# Fitting a helical minibinder to a dodder pectinesterase inhibitor domain

Small and greasy side chains lay among long, positively charged ones on this mostly helical site. A binder had to cover the nonpolar surface while leaving the arginines and lysine access to water or a polar partner. The target was a pectinesterase inhibitor domain-containing protein from Cuscuta sect. Cleistogrammica, and the binder had 78 residues. All structures and binding effects described here were computed, and none were measured.

Target sequence: MKSSAFSIHVFHLLVAGALFISPSAADVPLSPAPSPCLAATENNDTAEFIRTSCQSTLYPEICYHSLVAYAGSVQRDHAKLALAAIGVSLRGATQAAAHVKSLSASSQAATSAAAALRDCFSALRDTVDQMRDSLAQMRQLGGDTEALRFQISNVQTWMSAAETNEDTCLDGFESVADGPLKTDVCDRVGKVVRLTSNALALVNYFAN

Starting binder: RRRRRRSSSEISEELDEIADKAFEAFFSNDDSSSFSPFDIVFDLIEELINADDGDDDDFDPDELISKLKSALSELESS

Here is the predicted structure of the unmutated complex.
């Protein structure tokens, strides 16, 4: 009989968590008698579930900060976490597309960036469409194992295509002279790339 | 009757707020349906983003934003 390294790891985390969750800052609800909702001393902190899951992503801090507000609806469900991450990436892509559109309208006299802005807006529209398709699929997961694999494969394909479109936008700015407009677009779209990468990583983790 | 003139940057800021609220409502709604009021709100968001200002007489971004806010309110109450 072999204690799995996973069991030892979980026990070690609980011990470390107990040391960290010394209730030095929780005087008020210090230690009411265990409520029925807390009787099992199980971890009710879904924020910690999110933090742990985010460690598998390339950008764990962005992952945690973008998702922790949804802890209540995610609970401890990997599929709901991936759905939330796609939703966060869709929000970011939508806002980036609107911003790029506004820059394109306001910078029509600056012809050196105009084509890059138009091409970027077109790419980000495709990103938004692919993320909407991914989100809709994640809300309708169902059926047997083969149906689920196909549905998740669709999401993986669409999210990968979304990231490629974001990269296409950024690549279009390589020929644009450095300046505030290029920095602004590249910073905003770069953030969307990181959100997209994290969402795809969480989908891949769920798939495995 | 005074027409509001919105610049492209003001539209972008309004969309930031609307997108934030739409996603908060979406995640507060446990409905797993893919054809939700959320899709209606997003169709309106894309219509606003894709709007071409070539014909300014008939297209009024303020009216579309008002329509979008009404749709968002229905999403938040569903």
């Amino acid at each position: 009989m072999k204690s799995s390294a996973f069991s030892i790891h979980v026990f070690h985390l609980l011990v470390a968590g107990a040391l960290f969750i010394s209730p030095s800052a929780a005087d008020v609800p210090l230690s009411p008698a265990p409520s029925p909702c807390l009787a099992a001393t199980e971890n009710n902190d879904t924020a910690e579930f999110i933090r742990t899951s985010c460690q598998s992503t390339l950008y764990p801090e962005i992952c945690y900060h973008s998702l922790v507000a949804y802890a209540g609806s995610v609970q401890r469900d990997h599929a709901k976490l991936a759905l939330a991450a796609i939703g966060v990436s869709l929000r970011g892509a939508t806002q980036a597309a609107a911003h790029v559109k506004s820059l394109s309208a306001s910078s029509q006299a600056a012809t050196s960036a105009a084509a890059a802005l138009r091409d970027c807006f077109s790419a980000l529209r495709d990103t938004v469409d692919q993320m909407r398709d991914s989100l809709a699929q994640m809300r309708q997961l169902g059926g047997d194992t083969e149906a689920l694999r196909f549905q998740i494969s669709n999401v993986q394909t669409w999210m990968s295509a979304a990231e490629t479109n974001e990269d296409t936008c950024l690549d279009g700015f390589e020929s644009v002279a450095d300046g505030p407009l290029k920095t602004d677009v590249c910073d905003r779209v770069g953030k969307v790339v990181r959100l997209t990468s994290n969402a795809l990583a969480l989908v891949n983790y769920f798939a495995n | 009757r005074r027409r509001r003139r919105r610049s492209s940057s003001e539209i972008s800021e309004e969309l930031d707020e609307i997108a934030d609220k739409a996603f908060e409502a979406f995640f507060s709604n446990d409905d797993s349906s893919s054809f939700s009021p959320f899709d209606i709100v997003f169709d309106l968001i894309e219509e606003l983003i894709n709007a071409d200002d070539g014909d300014d007489d008939d297209f009024d971004p303020d009216e579309l934003i008002s329509k979008l806010k009404s749709a968002l309110s229905e999403l938040e109450s569903s």

Each round applied one or more swaps to the best design so far and was judged against it. Of the residues discussed, those numbered 70 and above belong to the target, and the rest to the binder.

## The faces of the two binder helices

Round 1 made the swap S12->I in the binder's first helix, and predicted affinity was far lower. The serine had only grazed the target's A98, H99 and S102, and with isoleucine the complex could not be modelled with confidence. Those light contacts did not explain so large a drop.

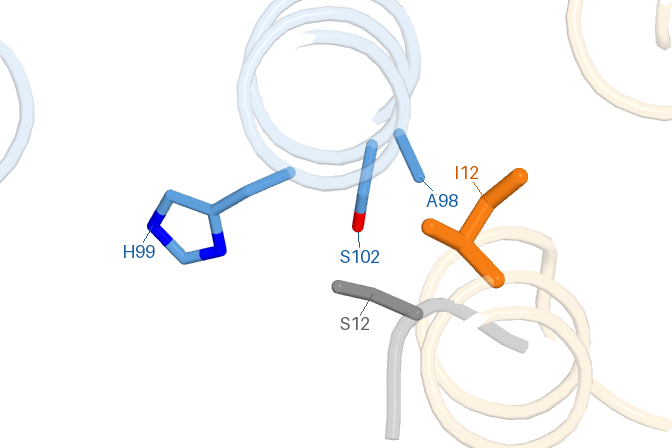
S12->I beside target A98, H99 and S102, with the old side chain in gray, the new one in orange and target residues in blue. Dashes in these pictures mark polar contacts in a single prediction; the text follows the consensus of the predictions, so the two can differ.

Round 2 combined S8->Q with F42->N, and the result was expected to be a much weaker binder. S8 had rested on the target's S102, while F42, in the second helix, had lain across L90, T94 and R132. No reliable pose emerged. Trading a broad ring for a small polar amide plausibly removed useful packing, though the swaps were not separated.

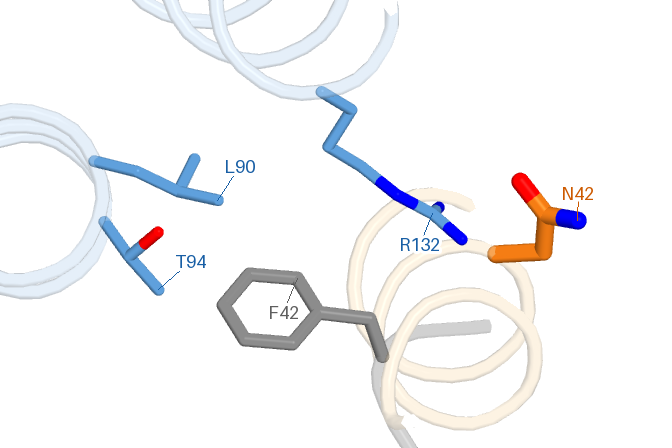
F42->N near target L90, T94 and R132, with the variant laid onto the earlier pose.

In round 3, F23->T, F26->W and I49->Q together were predicted to destabilize the complex severely. F23 had covered the target's G87, L90 and R91, F26 had met L135 and R139, and I49 had sat against A98 and F121. These nonpolar contacts were all altered at once and the variant's placement was uncertain, so no single swap could be blamed.

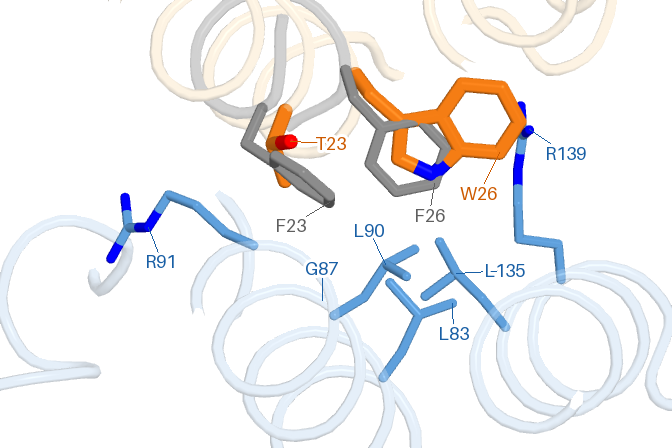
F26->W and F23->T laid onto the earlier pose, with target L83, G87, L90, R91, L135 and R139.

Round 4 tried S12->K, S33->W and D43->W, which proved far inferior by the score. Binder S33 had made a backbone hydrogen bond to the target's R139, and D43 a salt bridge with R132. Tryptophan cannot replace that charge pairing, which may have mattered, but there was no dependable model to inspect.

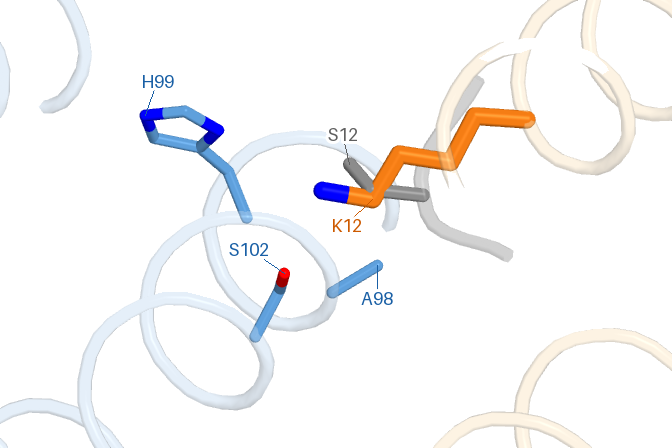
S12->K beside target A98, H99 and S102.

With L15->W, D16->N and F27->W in round 5, predicted affinity fell sharply. L15 had touched the target's A98, D16 had made a backbone hydrogen bond to Q95, and F27 had nestled against Y70, L83, A84 and G87. The binder again found no convincing position. The tryptophans may have been too bulky for these spots, and the starting design remained in place.

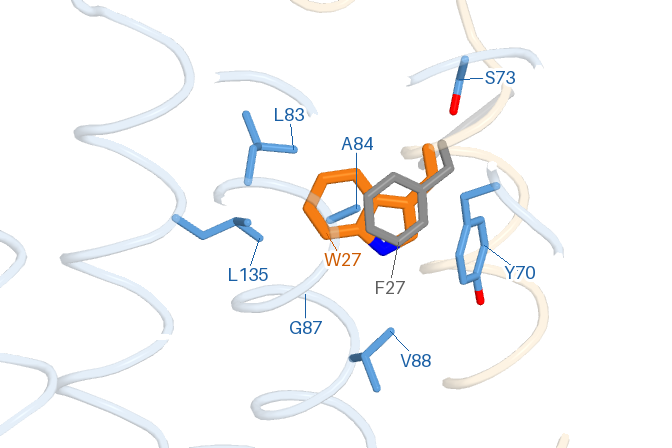
F27->W laid onto the earlier pose, near target Y70, L83, A84 and G87.

## The helix ends and the central patch

Round 6 introduced F27->M, N29->S and D52->Q, a set predicted to stabilize the complex. The flexible methionine kept the ring's contacts with target Y70, L83 and A84, though not G87. Both loop positions had lacked a steady partner. Now S29 hydrogen-bonded to R139, while Q52 hydrogen-bonded to the backbone of A98 and leaned on K101 and S102.

Engaging the target beyond the ends of both binder helices may have helped, although the credit could not be divided. All three swaps were carried forward.

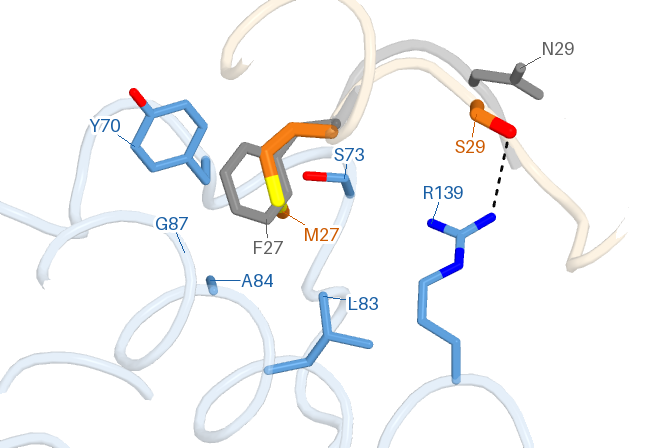
F27->M and N29->S with target Y70, L83, A84, G87 and R139.

Round 7 changed only A19->V, and this design was expected to be a stronger binder. Alanine had scarcely reached the target's R91, T94 and Q95, whereas valine pressed against them. Nearby, binder F23 moved from Y70 and V88 back onto L90, and F42 gained V128, although E24 lost a hydrogen bond to Y70. The extra methyl groups probably filled a gap and tightened the neighboring packing. V19 was kept.

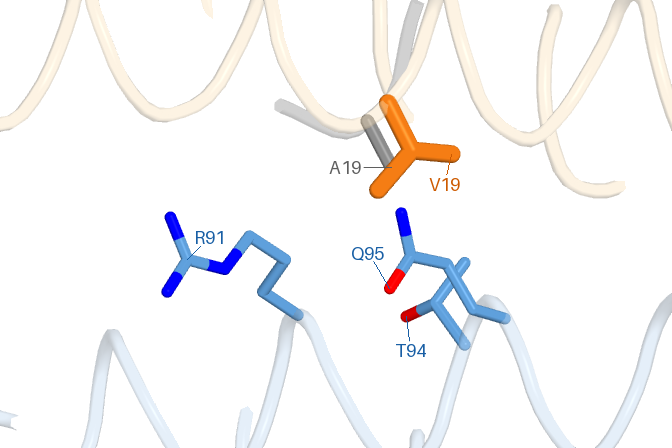
A19->V beside target R91, T94 and Q95.

Round 8 paired E46->L with D53->N, and predicted affinity was higher. Binder E46 had formed a salt bridge with the target's R132 but also sat near the negative D129. Leucine removed both the attraction and the repulsion, and lay against R125, whose long carbon stem can accommodate a nonpolar neighbor. N53 gave up the aspartate's salt bridge with K101 and only brushed K101 and A105. Elsewhere, binder M27 reached G87, and D39 made a backbone hydrogen bond to R132.

Relief of the charge clash was a reasonable explanation, but neither swap was tested alone. Both joined the best design so far, despite the salt bridges they cost.

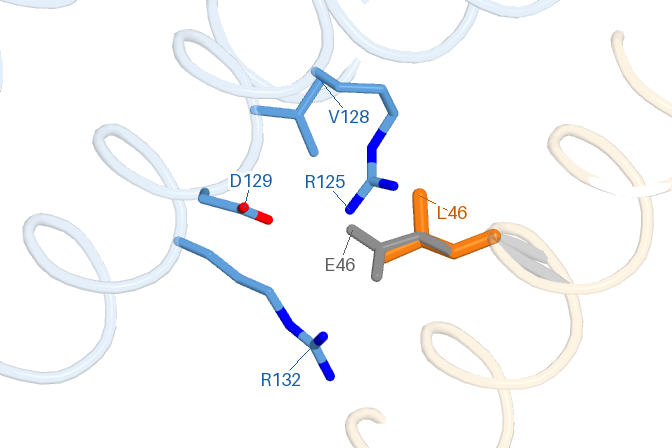
E46->L among target R125, V128, D129 and R132.

## The rim and the surface around target L90

Round 9, with S8->K, E24->K and F35->M, was inferior by the score. Position 8 exchanged faint contact with target S102 and S106 for faint contact with A105, and position 24 had no steady partner before or after. M35 newly touched A136 and R139, while M27 slipped off G87. Added positive charge may have suited this arginine-rich site poorly, but the contacts gave no clear cause.

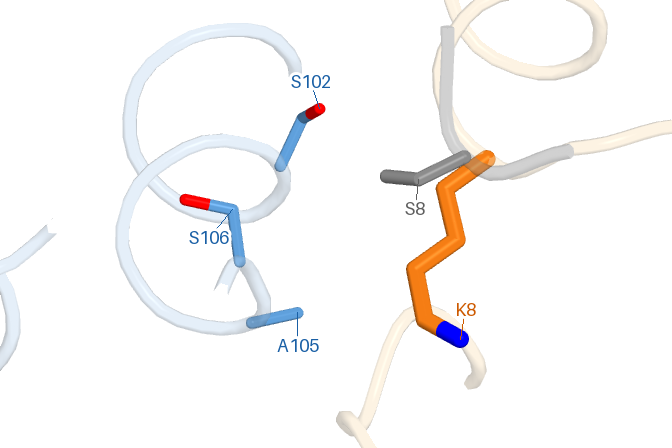
S8->K near target S102, A105 and S106.

Round 10 tested F42->V alone, which was predicted to destabilize the complex greatly. Phenylalanine had spanned the target's L90, T94, V128 and R132, and valine reached only R132. The loss spread to the binder's first helix, where V19 left T94, F23 shifted from L90 toward Y70 and V88, and M27 left G87. Being nonpolar was evidently not enough at position 42, where the ring seemed to fill the space and help seat its neighbors.

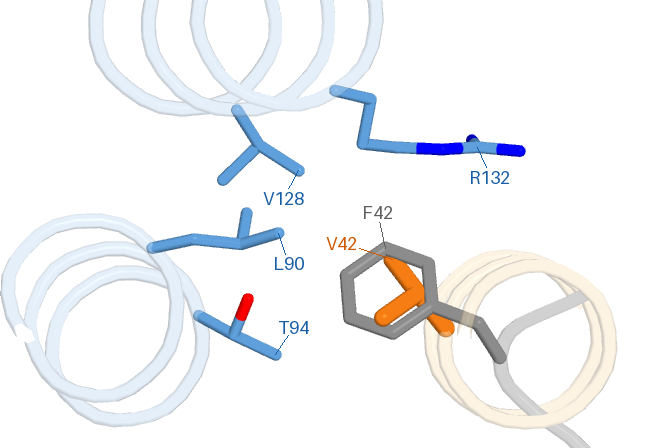
F42->V with target L90, T94, V128 and R132.

Round 11 put F35->M together with F42->V, and the variant was expected to be a far weaker binder. F35, in the binder's loop, had held no steady contact with the target. This time no trustworthy pose was found, and the loss of the ring at 42 was the likeliest cause, given round 10.

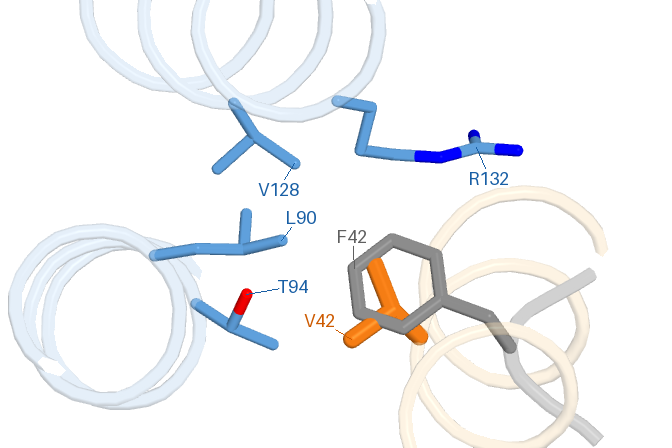
F42->V beside target L90, T94, V128 and R132.

## The first helix and the connecting loop

In round 12, S8->K and S12->I left predicted affinity about the same. K8 had no steady contact, while I12 settled against the target's A98, H99 and S102 more fully than serine had. The same isoleucine had fared very badly in round 1, so its effect apparently depended on the rest of the binder. Here the added packing brought no net gain, and neither swap was kept.

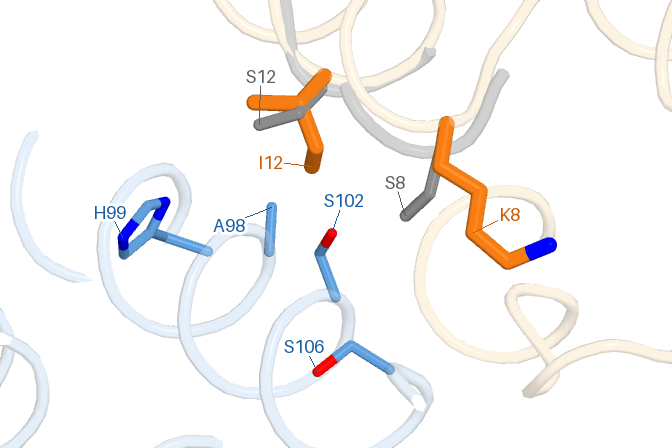
S12->I and S8->K with target A98, H99, S102 and S106.

Round 13 made the loop swap S36->K, which was roughly level by the score. Neither serine nor lysine engaged the target steadily, so the new charge probably stayed in water. The binder retained S36.

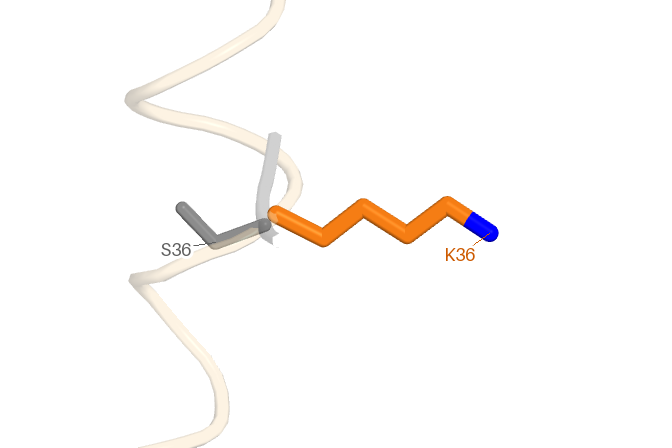
S36->K, with no target residue close enough to be drawn.

## Between target T94 and R132

Round 14 brought V19->D, F42->Y and L46->Q, and predicted affinity was much lower. V19 had fitted against the target's T94 and Q95, F42 against L90, T94, V128 and R132, and L46 against R125. The variant could not be placed reliably. Each swap added a polar group at a packed position, and burying such groups without partners is costly. Whether tyrosine alone would have been tolerated remained open.

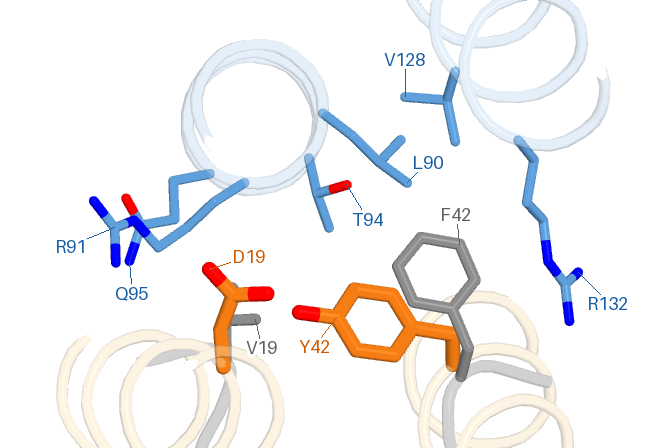
F42->Y and V19->D laid onto the earlier pose, with target L90, R91, T94, Q95, V128 and R132.

For round 15, the swaps were D30->E and F42->V, and the design was far inferior by the score. Neither acid at loop position 30 held on to the target. V42 again touched only R132, while V19 lost T94, M27 lost G87 and L46 lost R125. Binder F38 picked up L90 and M27 made a backbone hydrogen bond to S73, but these apparently could not make up for the missing ring.

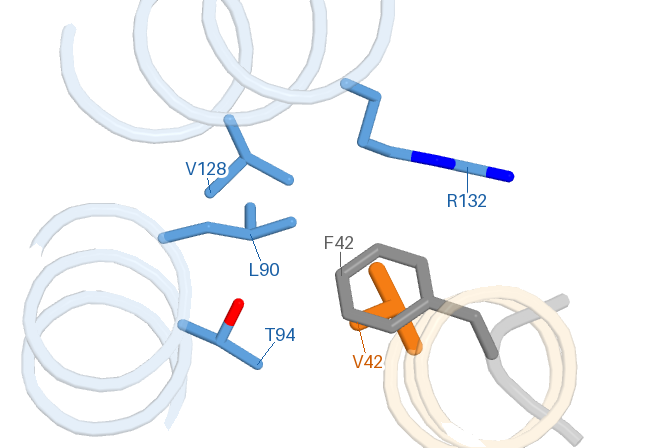
F42->V near target L90, T94, V128 and R132.

Round 16 joined F26->L to F42->V and was predicted to destabilize the complex heavily. Leucine only skimmed the target's L135 and R139, where phenylalanine had packed, and V42 was once more left with R132. Binder F23 drifted off L90 as in round 10. Because F42->V had caused a large drop by itself, the cost of L26 could not be judged.

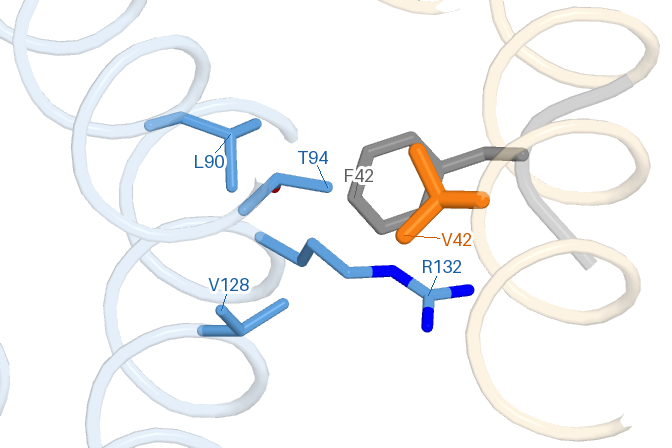
F42->V shown against target L90, T94, V128 and R132.

## The loop and the edge at target R139

Round 17 tried S33->T, with little change in predicted affinity. Binder S33 no longer had its early hydrogen bond to the target, and threonine found no steady partner either. A salt bridge from D39 to target R139 and a backbone hydrogen bond from M27 to S73 appeared without evident benefit, and the swap was dropped.

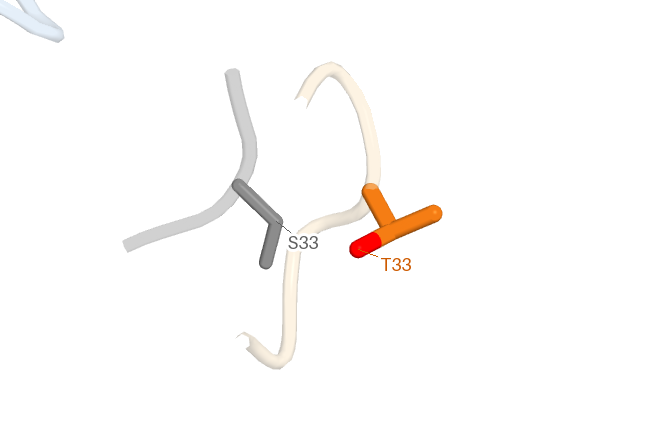
S33->T, with the old binder laid onto the new pose and no target residue close enough to be drawn.

Round 18 combined F26->Y and D30->G, giving a design expected to bind about as well as the best so far. Tyrosine stayed against the target's R139 and hydrogen-bonded to it, but no longer packed on L135. Position 30 remained out of steady contact. A polar gain may have offset a nonpolar loss, and the pair was not adopted.

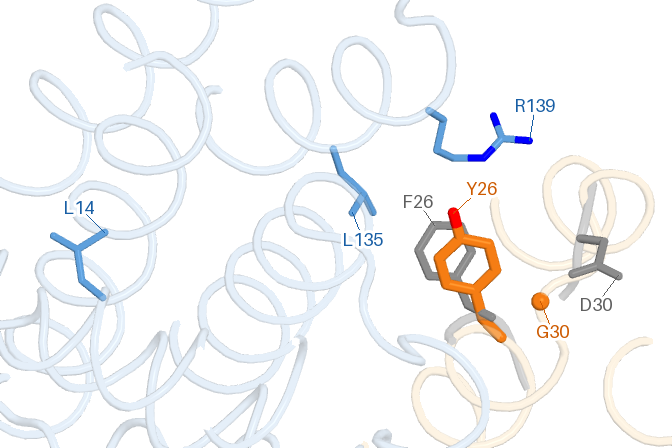
F26->Y and D30->G, with target L135 and R139.

## What the predictions favor at this site

The best design overall came from round 8 and carried A19->V, F27->M, N29->S, E46->L, D52->Q and D53->N. It was expected to be a far stronger binder than the starting design, and its interface was modelled with confidence.

Final binder: RRRRRRSSSEISEELDEIVDKAFEAFMSSDDSSSFSPFDIVFDLILELINAQNGDDDDFDPDELISKLKSALSELESS

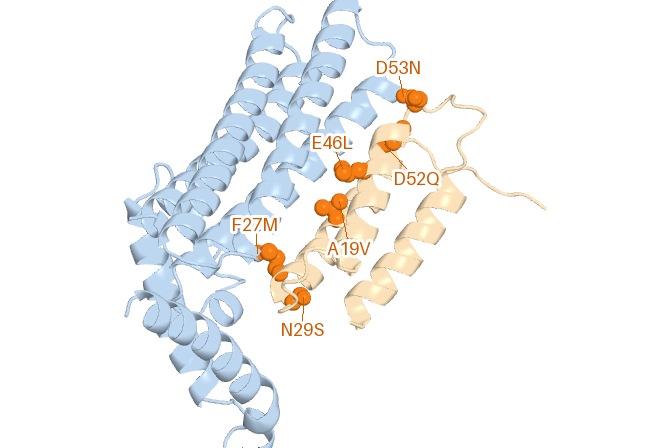
The whole final complex, with the target in pale blue, the binder in pale orange and side chains that differ from the start as orange spheres.

The predictions favored a well-filled nonpolar center. The clearest evidence was for phenylalanine at binder position 42, across target L90, T94, V128 and R132, and for valine over alanine at 19, against T94 and Q95. Around these, F23 covered G87, L90 and R91, and M27 met Y70, A84 and G87. L15 sat on A98, L46 on R125, and I49 on A98, K101 and F121. An aromatic ring suited position 26 beside R139.

Polar side chains bordered that center. Binder D39 and D43 paired with target R132, D16 and D20 hydrogen-bonded to Q95, N50 bonded to K101 and R125, and Q52 rested on K101. These contacts were present in the preferred model, but their individual worth was not tested.

The predictions argued most firmly against shrinking F42. With less certainty, because the swaps came in groups, they disfavored polar groups in the packed center, tryptophans at the interface and an acid facing target D129. Swaps at the loop positions 33 and 36 offered little when they did not reach the target.